Mutating an antibody Fv against a bacterial glutaredoxin

The starting design was an antibody Fv that sat across the strands and neighbouring loops of a glutaredoxin from Gammaproteobacteria. Every structure and binding effect I describe was predicted by computer, and none was measured.

The target: MNEVVIFTTRWCPFCIRAKALLDRKAVVYQEVAVDGDAAMRQEMAEAAGATSVPQIWIGGQHIGGCDQLYGLERSGGLDPLLAC

The starting design: VH: QVQLQQSDAELVKPGASVKISCKASGYNATKYFIHWVKQKPEQGLEWIGYIYMFMGLKKYNEKFKGKATLTADKSSSTAYMQLNSLTSEDSAVYFCKMLTQKYWGQGTTLTVSS VL: DIVMTQSQKFMSTSLGNRVSVTCKASQNIGNKLAWFQQKPGQSPKTLIYSASRRLSGVPDRFTGSGSGTDFTLTINNVQSEDLAEYFCQQQYDEVLTFGGGTKLEIK

Here is the predicted structure of the unmutated complex.
């Protein structure tokens, strides 16, 4: 089973929505909250090539944000990636 | 599967430091969060923190800041936990683990004896 | 920190019986709960994550249930090898916390 990482802020609507999908999949994911943590947010931005939250990695593969996660779900690509 | 192998038991004097290793082997071993856990007899389990070698991320339980220092060597897929200024309260079994894996590291017993 | 409470420190049962180990969170943690088994002299191993998902190789007589604040690990048809201490852990917060443990004895 692949490790799932999500970077978030506390009141981010897209973060809540992305987590809701992951929760429906009943997967263990590591949430990294970046609220008030400029250094952690900078690390995320460098790794993602983007400054917005959420940012999601599965098995070290950068998925992107909420829209990309849901896009994977709709295409049937999310379940195989989580299982790897 | 990823497997975790920890360093051998340590017997040390108060005031010393010790560095416990946790070698991760297997496919994508550096892309898992390595969590550290302390278990004292009769006191249960305490989470110390994690290190994520892939991105160089660390998080500490506030209770262990200053006591524990987490590092890693990505090229050898090895996580380390250094414990400083040891006292008898640091005597425990220390585990490394991954949240998504069935098996934990085998544990490293630390005995701090005056 | 989120306090995880296992109100029963000890439980005793007979072979073949059904037992339930409970775990209560001090706040809503959704389904972000794991169960661990630690046999005497061994390191813990993970049985269940996300409240109800068994890891590969865990017997189906182990069942996790609950959400929110109240969680249960049920062991059906208890076997002699189930002699262990059982811990819950919340995986909801950045700071992970464990329950105090429940020792299962088989009489």
């Amino acid at each position: 089973m692949n490790e799932v990482v999500i970077f978030t802020t506390r009141w981010c609507p897209f973060c809540i929505r992305a987590k809701a999908l992951l929760d429906r999949k009943a997967v263990v994911y590591q949430e990294v909250a970046v609220d008030g943590d400029a250094a952690m947010r900078q690390e995320m931005a460098e790794a993602a090539g983007a400054t917005s939250v959420p940012q999601i990695w599965i098995g070290g593969q950068h998925i992107g944000g909420c829209d990309q996660l849901y896009g994977l779900e709709r295409s049937g690509g999310l379940d195989p990636l989580l299982a790897c | 599967q990823v497997q975790l192998q920890q360093s051998d038991a340590e017997l040390v004097k108060p005031g010393a430091s010790v560095k416990i290793s946790c070698k991760a082997s297997g496919y994508n071993a550096t892309k898992y969060f390595i969590h550290w856990v302390k278990q004292k007899p009769e006191q249960g389990l305490e989470w110390i923190g994690y290190i994520y070698m892939f991105m160089g991320l660390k998080k500490y339980n506030e209770k262990f800041k200053g006591k524990a220092t987490l590092t890693a060597d990505k090229s050898s897929s090895t996580a380390y936990m250094q414990l400083n200024s040891l006292t008898s309260e640091d005597s425990a079994v220390y585990f490394c683990k991954m949240l998504t894996q069935k098996y934990w590291g085998q544990g490293t017993t630390l005995t701090v004896s005056s | 920190d989120i306090v995880m409470t296992q109100s029963q420190k000890f439980m005793s049962t007979s072979l073949g019986n059904r037992v339930s180990v409970t775990c209560k969170a001090s706040q809503n943690i959704g389904n972000k709960l794991a169960w661990f088994q630690q046999k005497p002299g061994q390191s813990p191993k993970t049985l269940i994550y996300s409240a109800s998902r068994r890891l590969s190789g865990v017997p189906d007589r182990f069942t996790g249930s609950g959400s929110g604040t109240d969680f249960t690990l049920t062991i059906n048809n208890v076997q002699s090898e189930d002699l262990a201490e059982y811990f819950c852990q919340q995986q909801y917060d950045e700071v992970l916390t464990f329950g105090g443990g429940t020792k299962l004895e088989i009489k």

Binder residues are labelled HC or LC, for heavy or light chain, and numbered sequentially along each chain. Unlabelled residues belong to the target.

HC Met55 and HC Leu57 covered a largely hydrophobic patch around Phe7. HC Phe33 made a backbone hydrogen bond to Glu3, while HC His35 and HC Tyr50 met Gln30. CDR-H3 rested on Val28, and LC Lys32 formed a salt bridge with Asp23. This design was the first baseline, the best so far, on which each round was built.

Round 1 was HC K31G/Q101P. Once these were made, the binder was predicted to grip far more loosely than the baseline, and it could not be placed reliably. HC Lys31 had leaned on Gly60, and HC Gln101 had grazed Met1. Glycine frees a backbone and proline restricts it, so either may have distorted its loop.

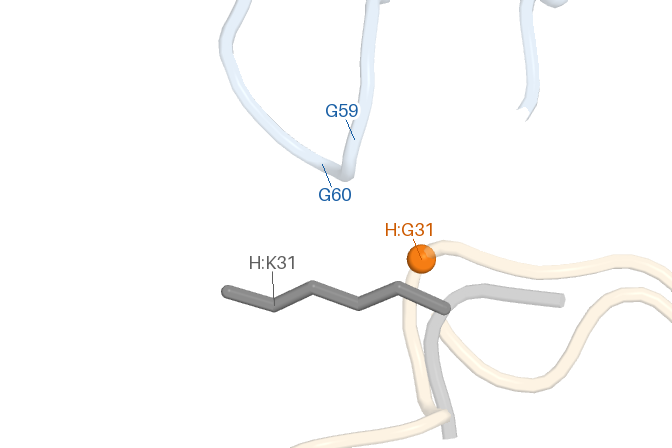
HC K31G near the target's Gly59 and Gly60, with the old side chain in gray, the new in orange and the target in blue. Throughout, dashed lines are the polar contacts of just the one model drawn; the description keeps to bonds found in a majority of the models.

Round 2 tried HC F54G/L57I in CDR-H2. Its affinity was estimated to be far below the baseline's, with no trustworthy pose. HC Phe54 had brushed Trp57 and Gly60, while HC Leu57 had covered Phe7, Met40 and Glu43. Removing a ring and reshaping a nearby side chain may have unsettled the loop over this patch.

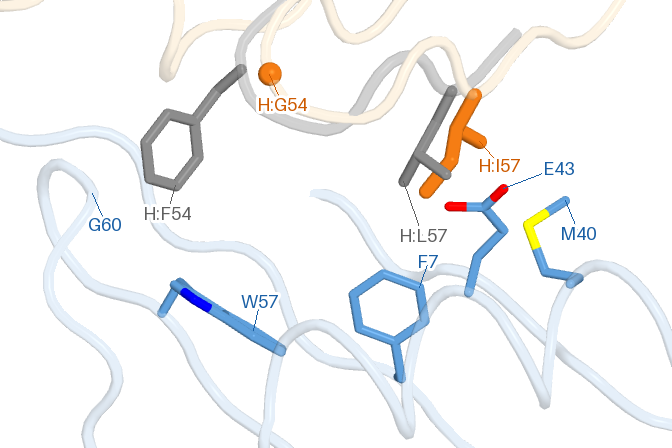
HC L57I and F54G with the target's Phe7, Met40, Glu43, Trp57 and Gly60.

Round 3 combined HC I34M/T100V with LC R53K. According to the prediction, this made the binder worse at holding the target. HC Val100 kept Val28 and added Met1, and HC position 34 stayed out of contact. But LC Lys53 lacked the arginine's hydrogen bond to the backbone of Lys25, and HC Tyr32 lost its own to Met1. The extra packing apparently did not repay those bonds.

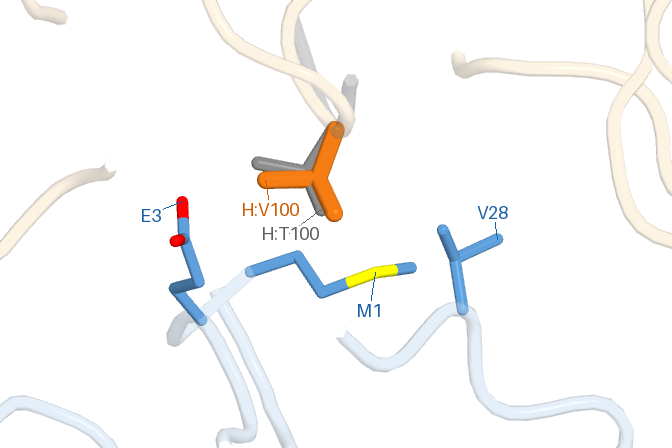
HC T100V with the target's Met1, Glu3 and Val28.

Round 4, HC M55F/L99K/T100Y, probably left the binder much less tightly bound, as the prediction found no convincing pose. HC Met55 had fitted against Phe7, Ala47 and Trp57, and both CDR-H3 residues against Val28. Two stiff rings may have crowded these spots, and a lysine's charge is a poor match for a valine.

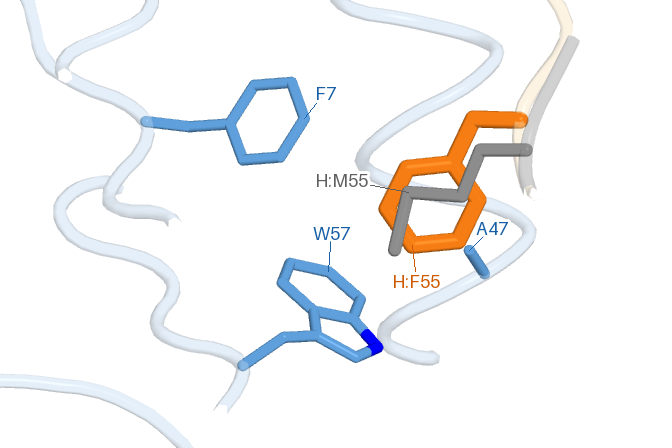
HC M55F with the target's Phe7, Ala47 and Trp57.

Round 5 was HC Y32V/K102I with LC L55Y. My read of the prediction was a gain in affinity, and this became the baseline. LC Tyr55 reached Met1, where the leucine had made no steady contact, and a ring offers methionine a broad surface. HC Val32 gave up the hydrogen bond to Met1 but stayed against Glu3, which HC Thr100 now touched and hydrogen-bonded. HC position 102 remained out of contact.

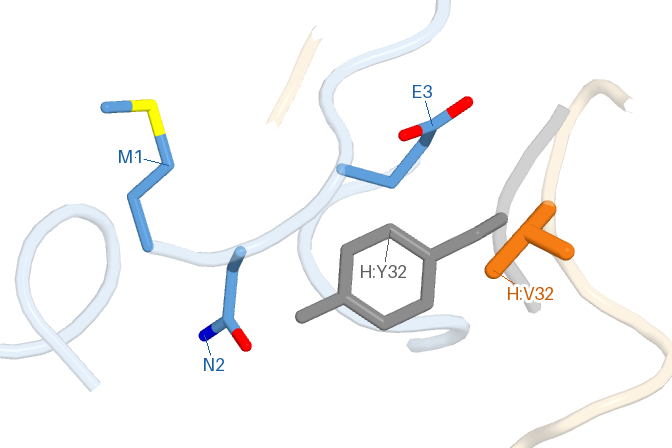
HC Y32V with the target's Met1, Asn2 and Glu3.

Round 6 brought HC M55G with LC N31D/Y55R. After these, the binder was expected to bind much more loosely, and its position was uncertain. Glycine removed the side chain serving Phe7, Ala47 and Trp57, and arginine replaced the ring on Met1. LC Asn31 had skimmed Asp23, which might repel an aspartate. Any of the three could have hurt.

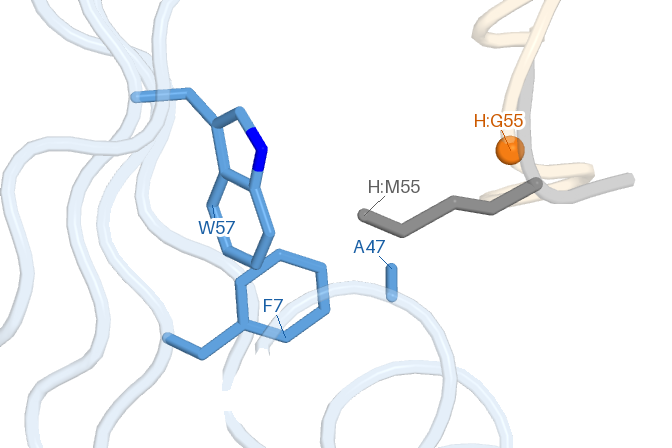
HC M55G, laid onto the earlier design's pose, with the target's Phe7, Ala47 and Trp57.

Round 7 was HC Y50G/F54Y with LC Y49I. With these in place, the modelled grip was far looser than the baseline's. LC Ile49 still met Met1 and Val28, and HC Tyr54 brushed Trp57 as before. HC Gly50, however, abandoned Gln30, while HC Phe33 lost Val5 and LC Arg53 lost Ala26. I suspected the gap left by the HC Tyr50 ring, though it was not tested alone.

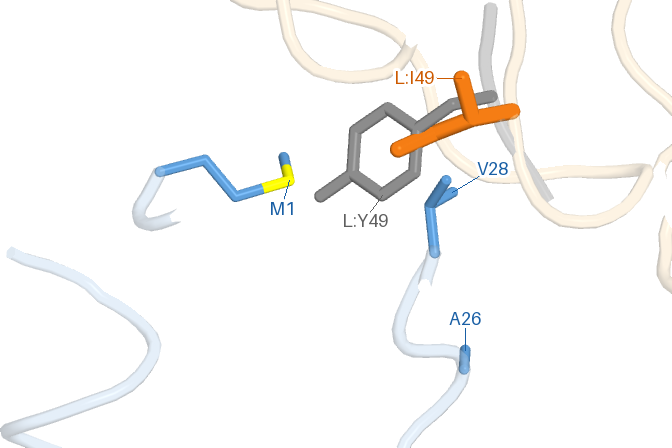
LC Y49I with the target's Met1, Ala26 and Val28.

Round 8 paired HC Y50N with LC Y55L/E94L. The estimated affinity fell far below the baseline's, and no dependable pose emerged. The mutations took away the rings on Gln30 and Met1, along with a glutamate that had grazed Ala33. The starting design had a clear pose with LC Leu55, so that reversion seemed unlikely to be the whole explanation.

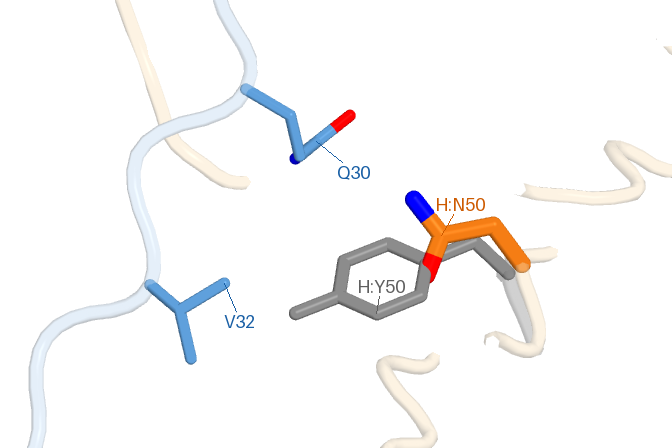
HC Y50N, laid onto the earlier design's pose, with the target's Gln30 and Val32.

Round 9 was HC T100N with LC Q91Y. The prediction had the binder holding the target better, so both were carried forward. HC Asn100 traded the threonine's contacts with Met1 and Glu3 for a hydrogen bond to the backbone of Asn2 and contact with Val28. LC Tyr91 settled against Val28, which the glutamine had only skimmed. LC Ser50 let go of Ala26, but LC Glu94 now lay along Glu31 and Val32 and bonded to the backbone of Ala33. Better cover of the hydrophobic Val28 plausibly helped.

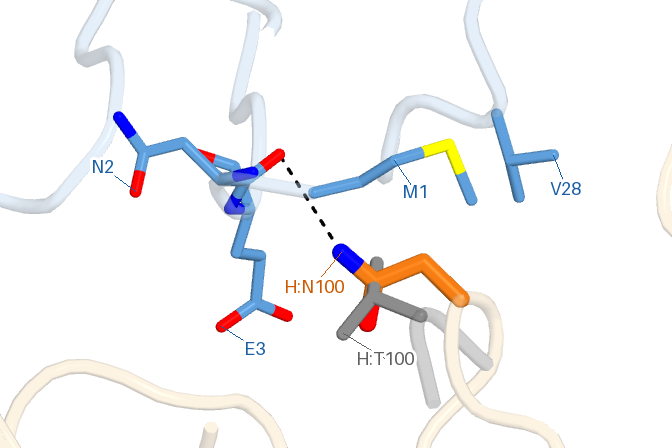
HC T100N with the target's Met1, Asn2, Glu3 and Val28.

Round 10, HC F33V/L57V, probably left the binder more tightly bound, by the computed estimate, and it became the baseline. HC Val33 kept the backbone bond to Glu3 and its contact with Gln30, but released Val5 and Val32. HC Val57 kept Phe7 and Met40 and dropped Glu43. Meanwhile HC Tyr50 gained contact with Gln30 and Val32, and HC Tyr52 with Phe7. The smaller side chains may have let those rings settle onto the strands.

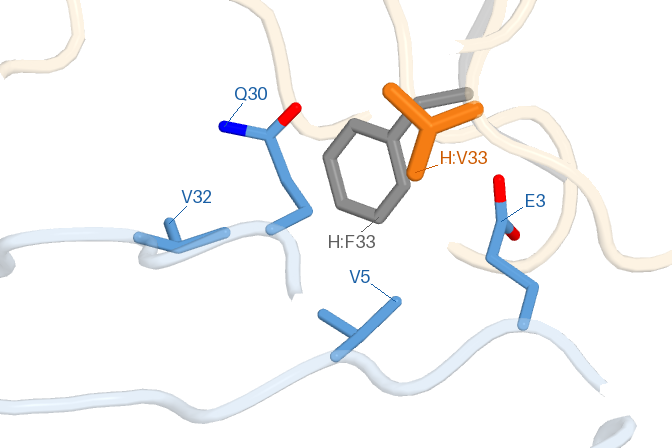
HC F33V with the target's Glu3, Val5, Gln30 and Val32.

Round 11 tried LC K32M/Y55F. Here I read the prediction as a loss in affinity. LC Phe55 lay on Met1 just as the tyrosine had. LC Met32 touched Tyr29 but could make neither the lysine's hydrogen bond to it nor the salt bridge with Asp23. The missing charge was the likelier cause.

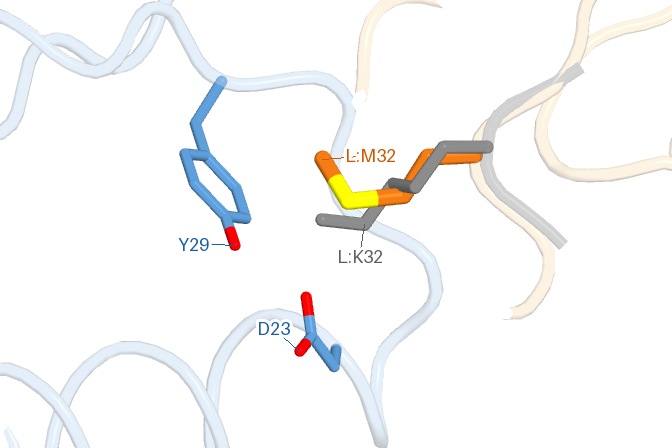
LC K32M with the target's Asp23 and Tyr29.

Round 12 was HC K31S/V32L. Afterwards the binder was expected to bind about as before, and the baseline stayed. HC Ser31 only skimmed Gly60 and its surroundings, and HC Leu32 grazed Glu3 like the valine. HC Tyr27 gained Cys84 and HC Asn28 bonded to Asn2, while HC Asn100 lost contacts with Met1 and Glu3, and LC Tyr49 with Met1. These shifts seemed to cancel.

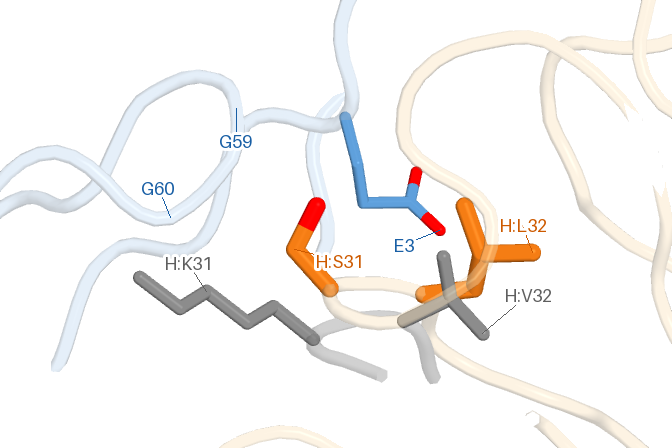
HC K31S and V32L with the target's Glu3, Gly59 and Gly60.

Round 13 joined HC K31A/F54L to LC N31K. Once these were made, the binder was predicted to grip more tightly, giving a new baseline. HC Ala31 sat on Gly59 where the lysine had touched Gly60, and HC Leu54 took up Gly60 where the phenylalanine had touched Trp57. Compact nonpolar groups may suit this exposed backbone. HC Asn28 gained a hydrogen bond to Asn2, HC Asn100 lost packing against Glu3, and LC position 31 still made no steady contact.

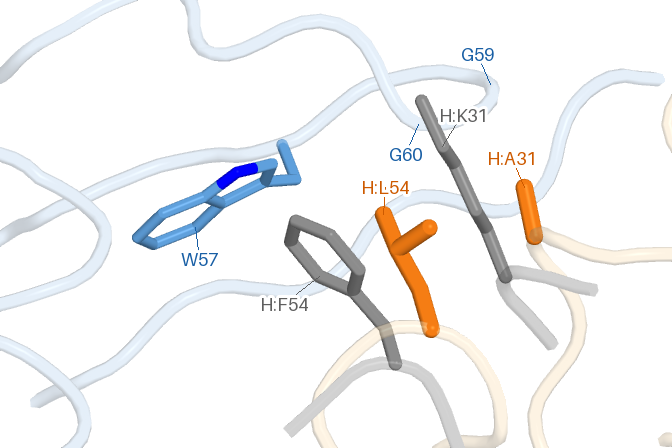
HC K31A and F54L with the target's Trp57, Gly59 and Gly60.

Round 14 was HC Y50F/L54I. Its estimated affinity was close to that of the baseline, which was retained. HC Phe50 covered Gln30 and Val32 as the tyrosine had, and HC Ile54 stayed on Gly60, although LC Glu94 slipped off Glu31. The hydroxyl of HC Tyr50 looked dispensable.

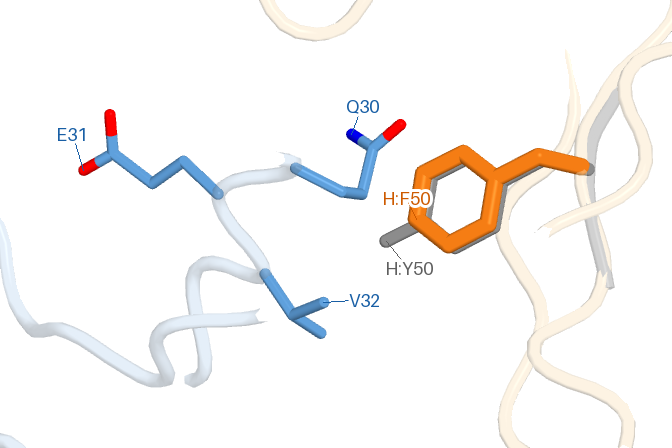
HC Y50F with the target's Gln30, Glu31 and Val32.

Round 15 combined HC Y50T/K59F with LC Y55N. According to the prediction, the binder became much worse at holding the target. HC Thr50 lost Gln30 and Val32, and LC Asn55 lost Met1. HC Phe59 kept Met40 and added Val32, but lacked the lysine's bond to the backbone of Ala33. HC Asn28 also left Gly59. HC Tyr52 picked up Gln30 and Val32, apparently too little to replace two rings and the lost hydrogen bonds.

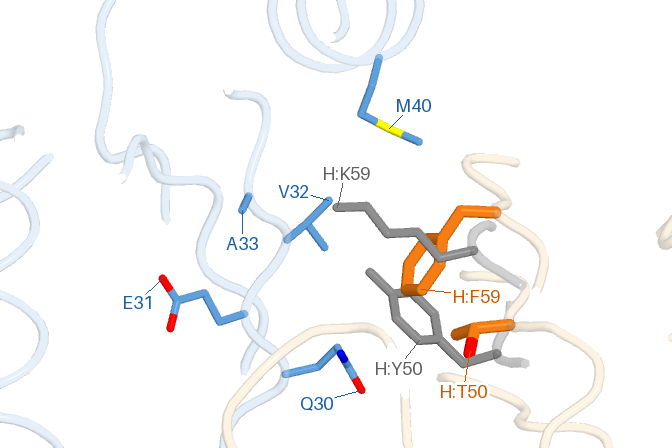
HC K59F and Y50T with the target's Gln30, Glu31, Val32, Ala33 and Met40.

Round 16, HC N28H/V33M/L54I, probably loosened binding, going by the model. HC His28 kept the backbone bond to Gly59 but lost the bond to Asn2. HC Met33 kept its backbone bond while shifting its packing from Glu3 to Val5, and HC Ala31 came off Gly59. HC Ile54, which added Trp57, had been tolerated earlier, so I suspected the CDR-H1 mutations.

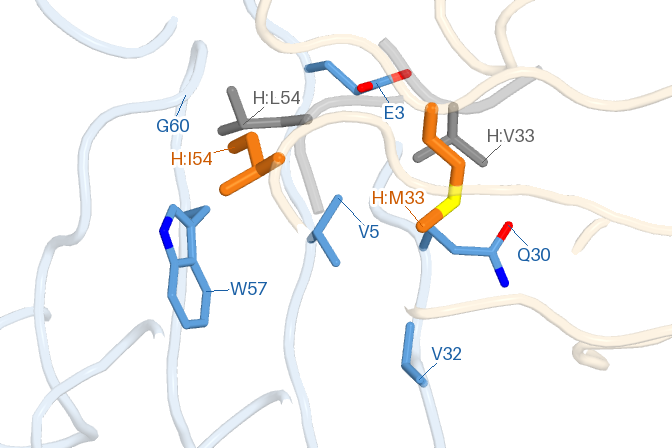
HC V33M and L54I with the target's Glu3, Val5, Gln30, Val32, Trp57 and Gly60.

Round 17 was HC Y50G with LC Y91W. My read was a predicted drop in affinity. LC Trp91 spread from Val28 onto Tyr29, and LC Ser50 regained its bond to Ala26. But HC Gly50 left Gln30 and Val32, and LC Glu94 lost Glu31. The missing HC ring may have outweighed the LC gains, so the tryptophan's own worth remained unclear.

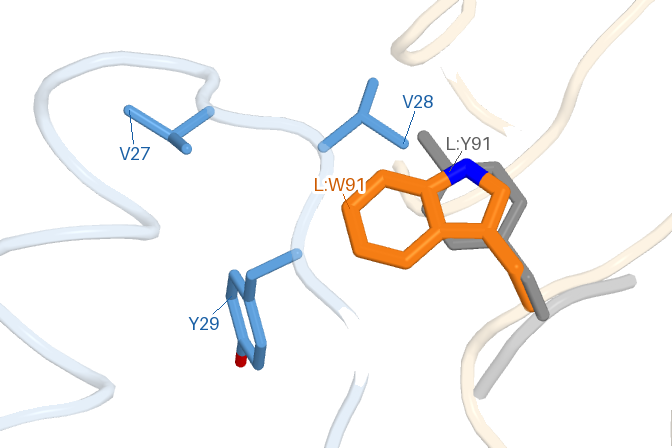
LC Y91W with the target's Val27, Val28 and Tyr29.

Round 18 tried HC V57T/K59W with LC E94I. After these, the binder was expected to bind more loosely. The more polar HC Thr57 kept Phe7 but lost Met40. HC Trp59 and LC Ile94 made no steady contact, so both hydrogen bonds to the backbone of Ala33 disappeared, and HC Tyr50 lost Val32. That stretch of strand seemed to want polar partners.

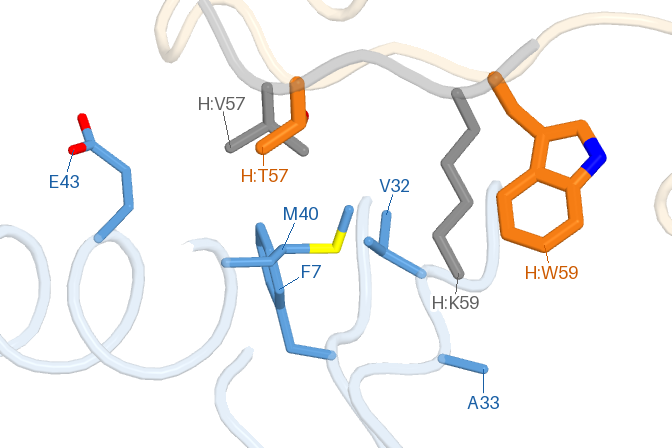
HC V57T and K59W with the target's Phe7, Val32, Ala33, Met40 and Glu43.

The best design overall was therefore the one from round 13, carrying HC K31A/Y32V/F33V/F54L/L57V/T100N/K102I and LC N31K/L55Y/Q91Y. It had a confidently modelled interface and was predicted to bind far better than the starting design.

Its sequence: VH: QVQLQQSDAELVKPGASVKISCKASGYNATAVVIHWVKQKPEQGLEWIGYIYMLMGVKKYNEKFKGKATLTADKSSSTAYMQLNSLTSEDSAVYFCKMLNQIYWGQGTTLTVSS VL: DIVMTQSQKFMSTSLGNRVSVTCKASQNIGKKLAWFQQKPGQSPKTLIYSASRRYSGVPDRFTGSGSGTDFTLTINNVQSEDLAEYFCQQYYDEVLTFGGGTKLEIK

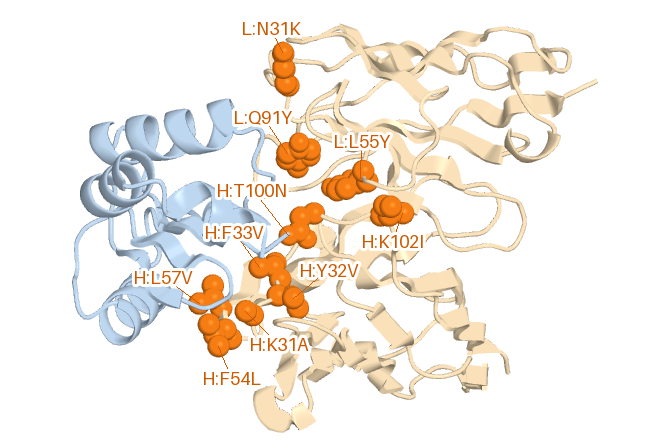
The final complex, with the target in pale blue, the binder in pale orange and the side chains that differ from the start as orange spheres.

So what did this target want? Mutations always came in groups, which makes each preference an inference. The predictions favored an aromatic ring at HC position 50 over Gln30 and Val32, with a small valine nearby at HC position 33. They favored HC Met55 and HC Val57 on the hydrophobic patch around Phe7, and nonpolar HC Ala31 and HC Leu54 against the glycine loop. Tyrosines at LC positions 55 and 91 covered Met1 and Val28.

Around that packing, the predictions favored polar partners: LC Lys32 for Asp23 and Tyr29, HC His35 for Gln30, HC Asn28 and HC Asn100 for the target's N-terminal residues, and HC Lys59 and LC Glu94 for the backbone of Ala33. They argued against removing the ring at HC position 50, putting glycine into the contact loops, or trading a hydrogen bond or salt bridge for hydrophobic bulk.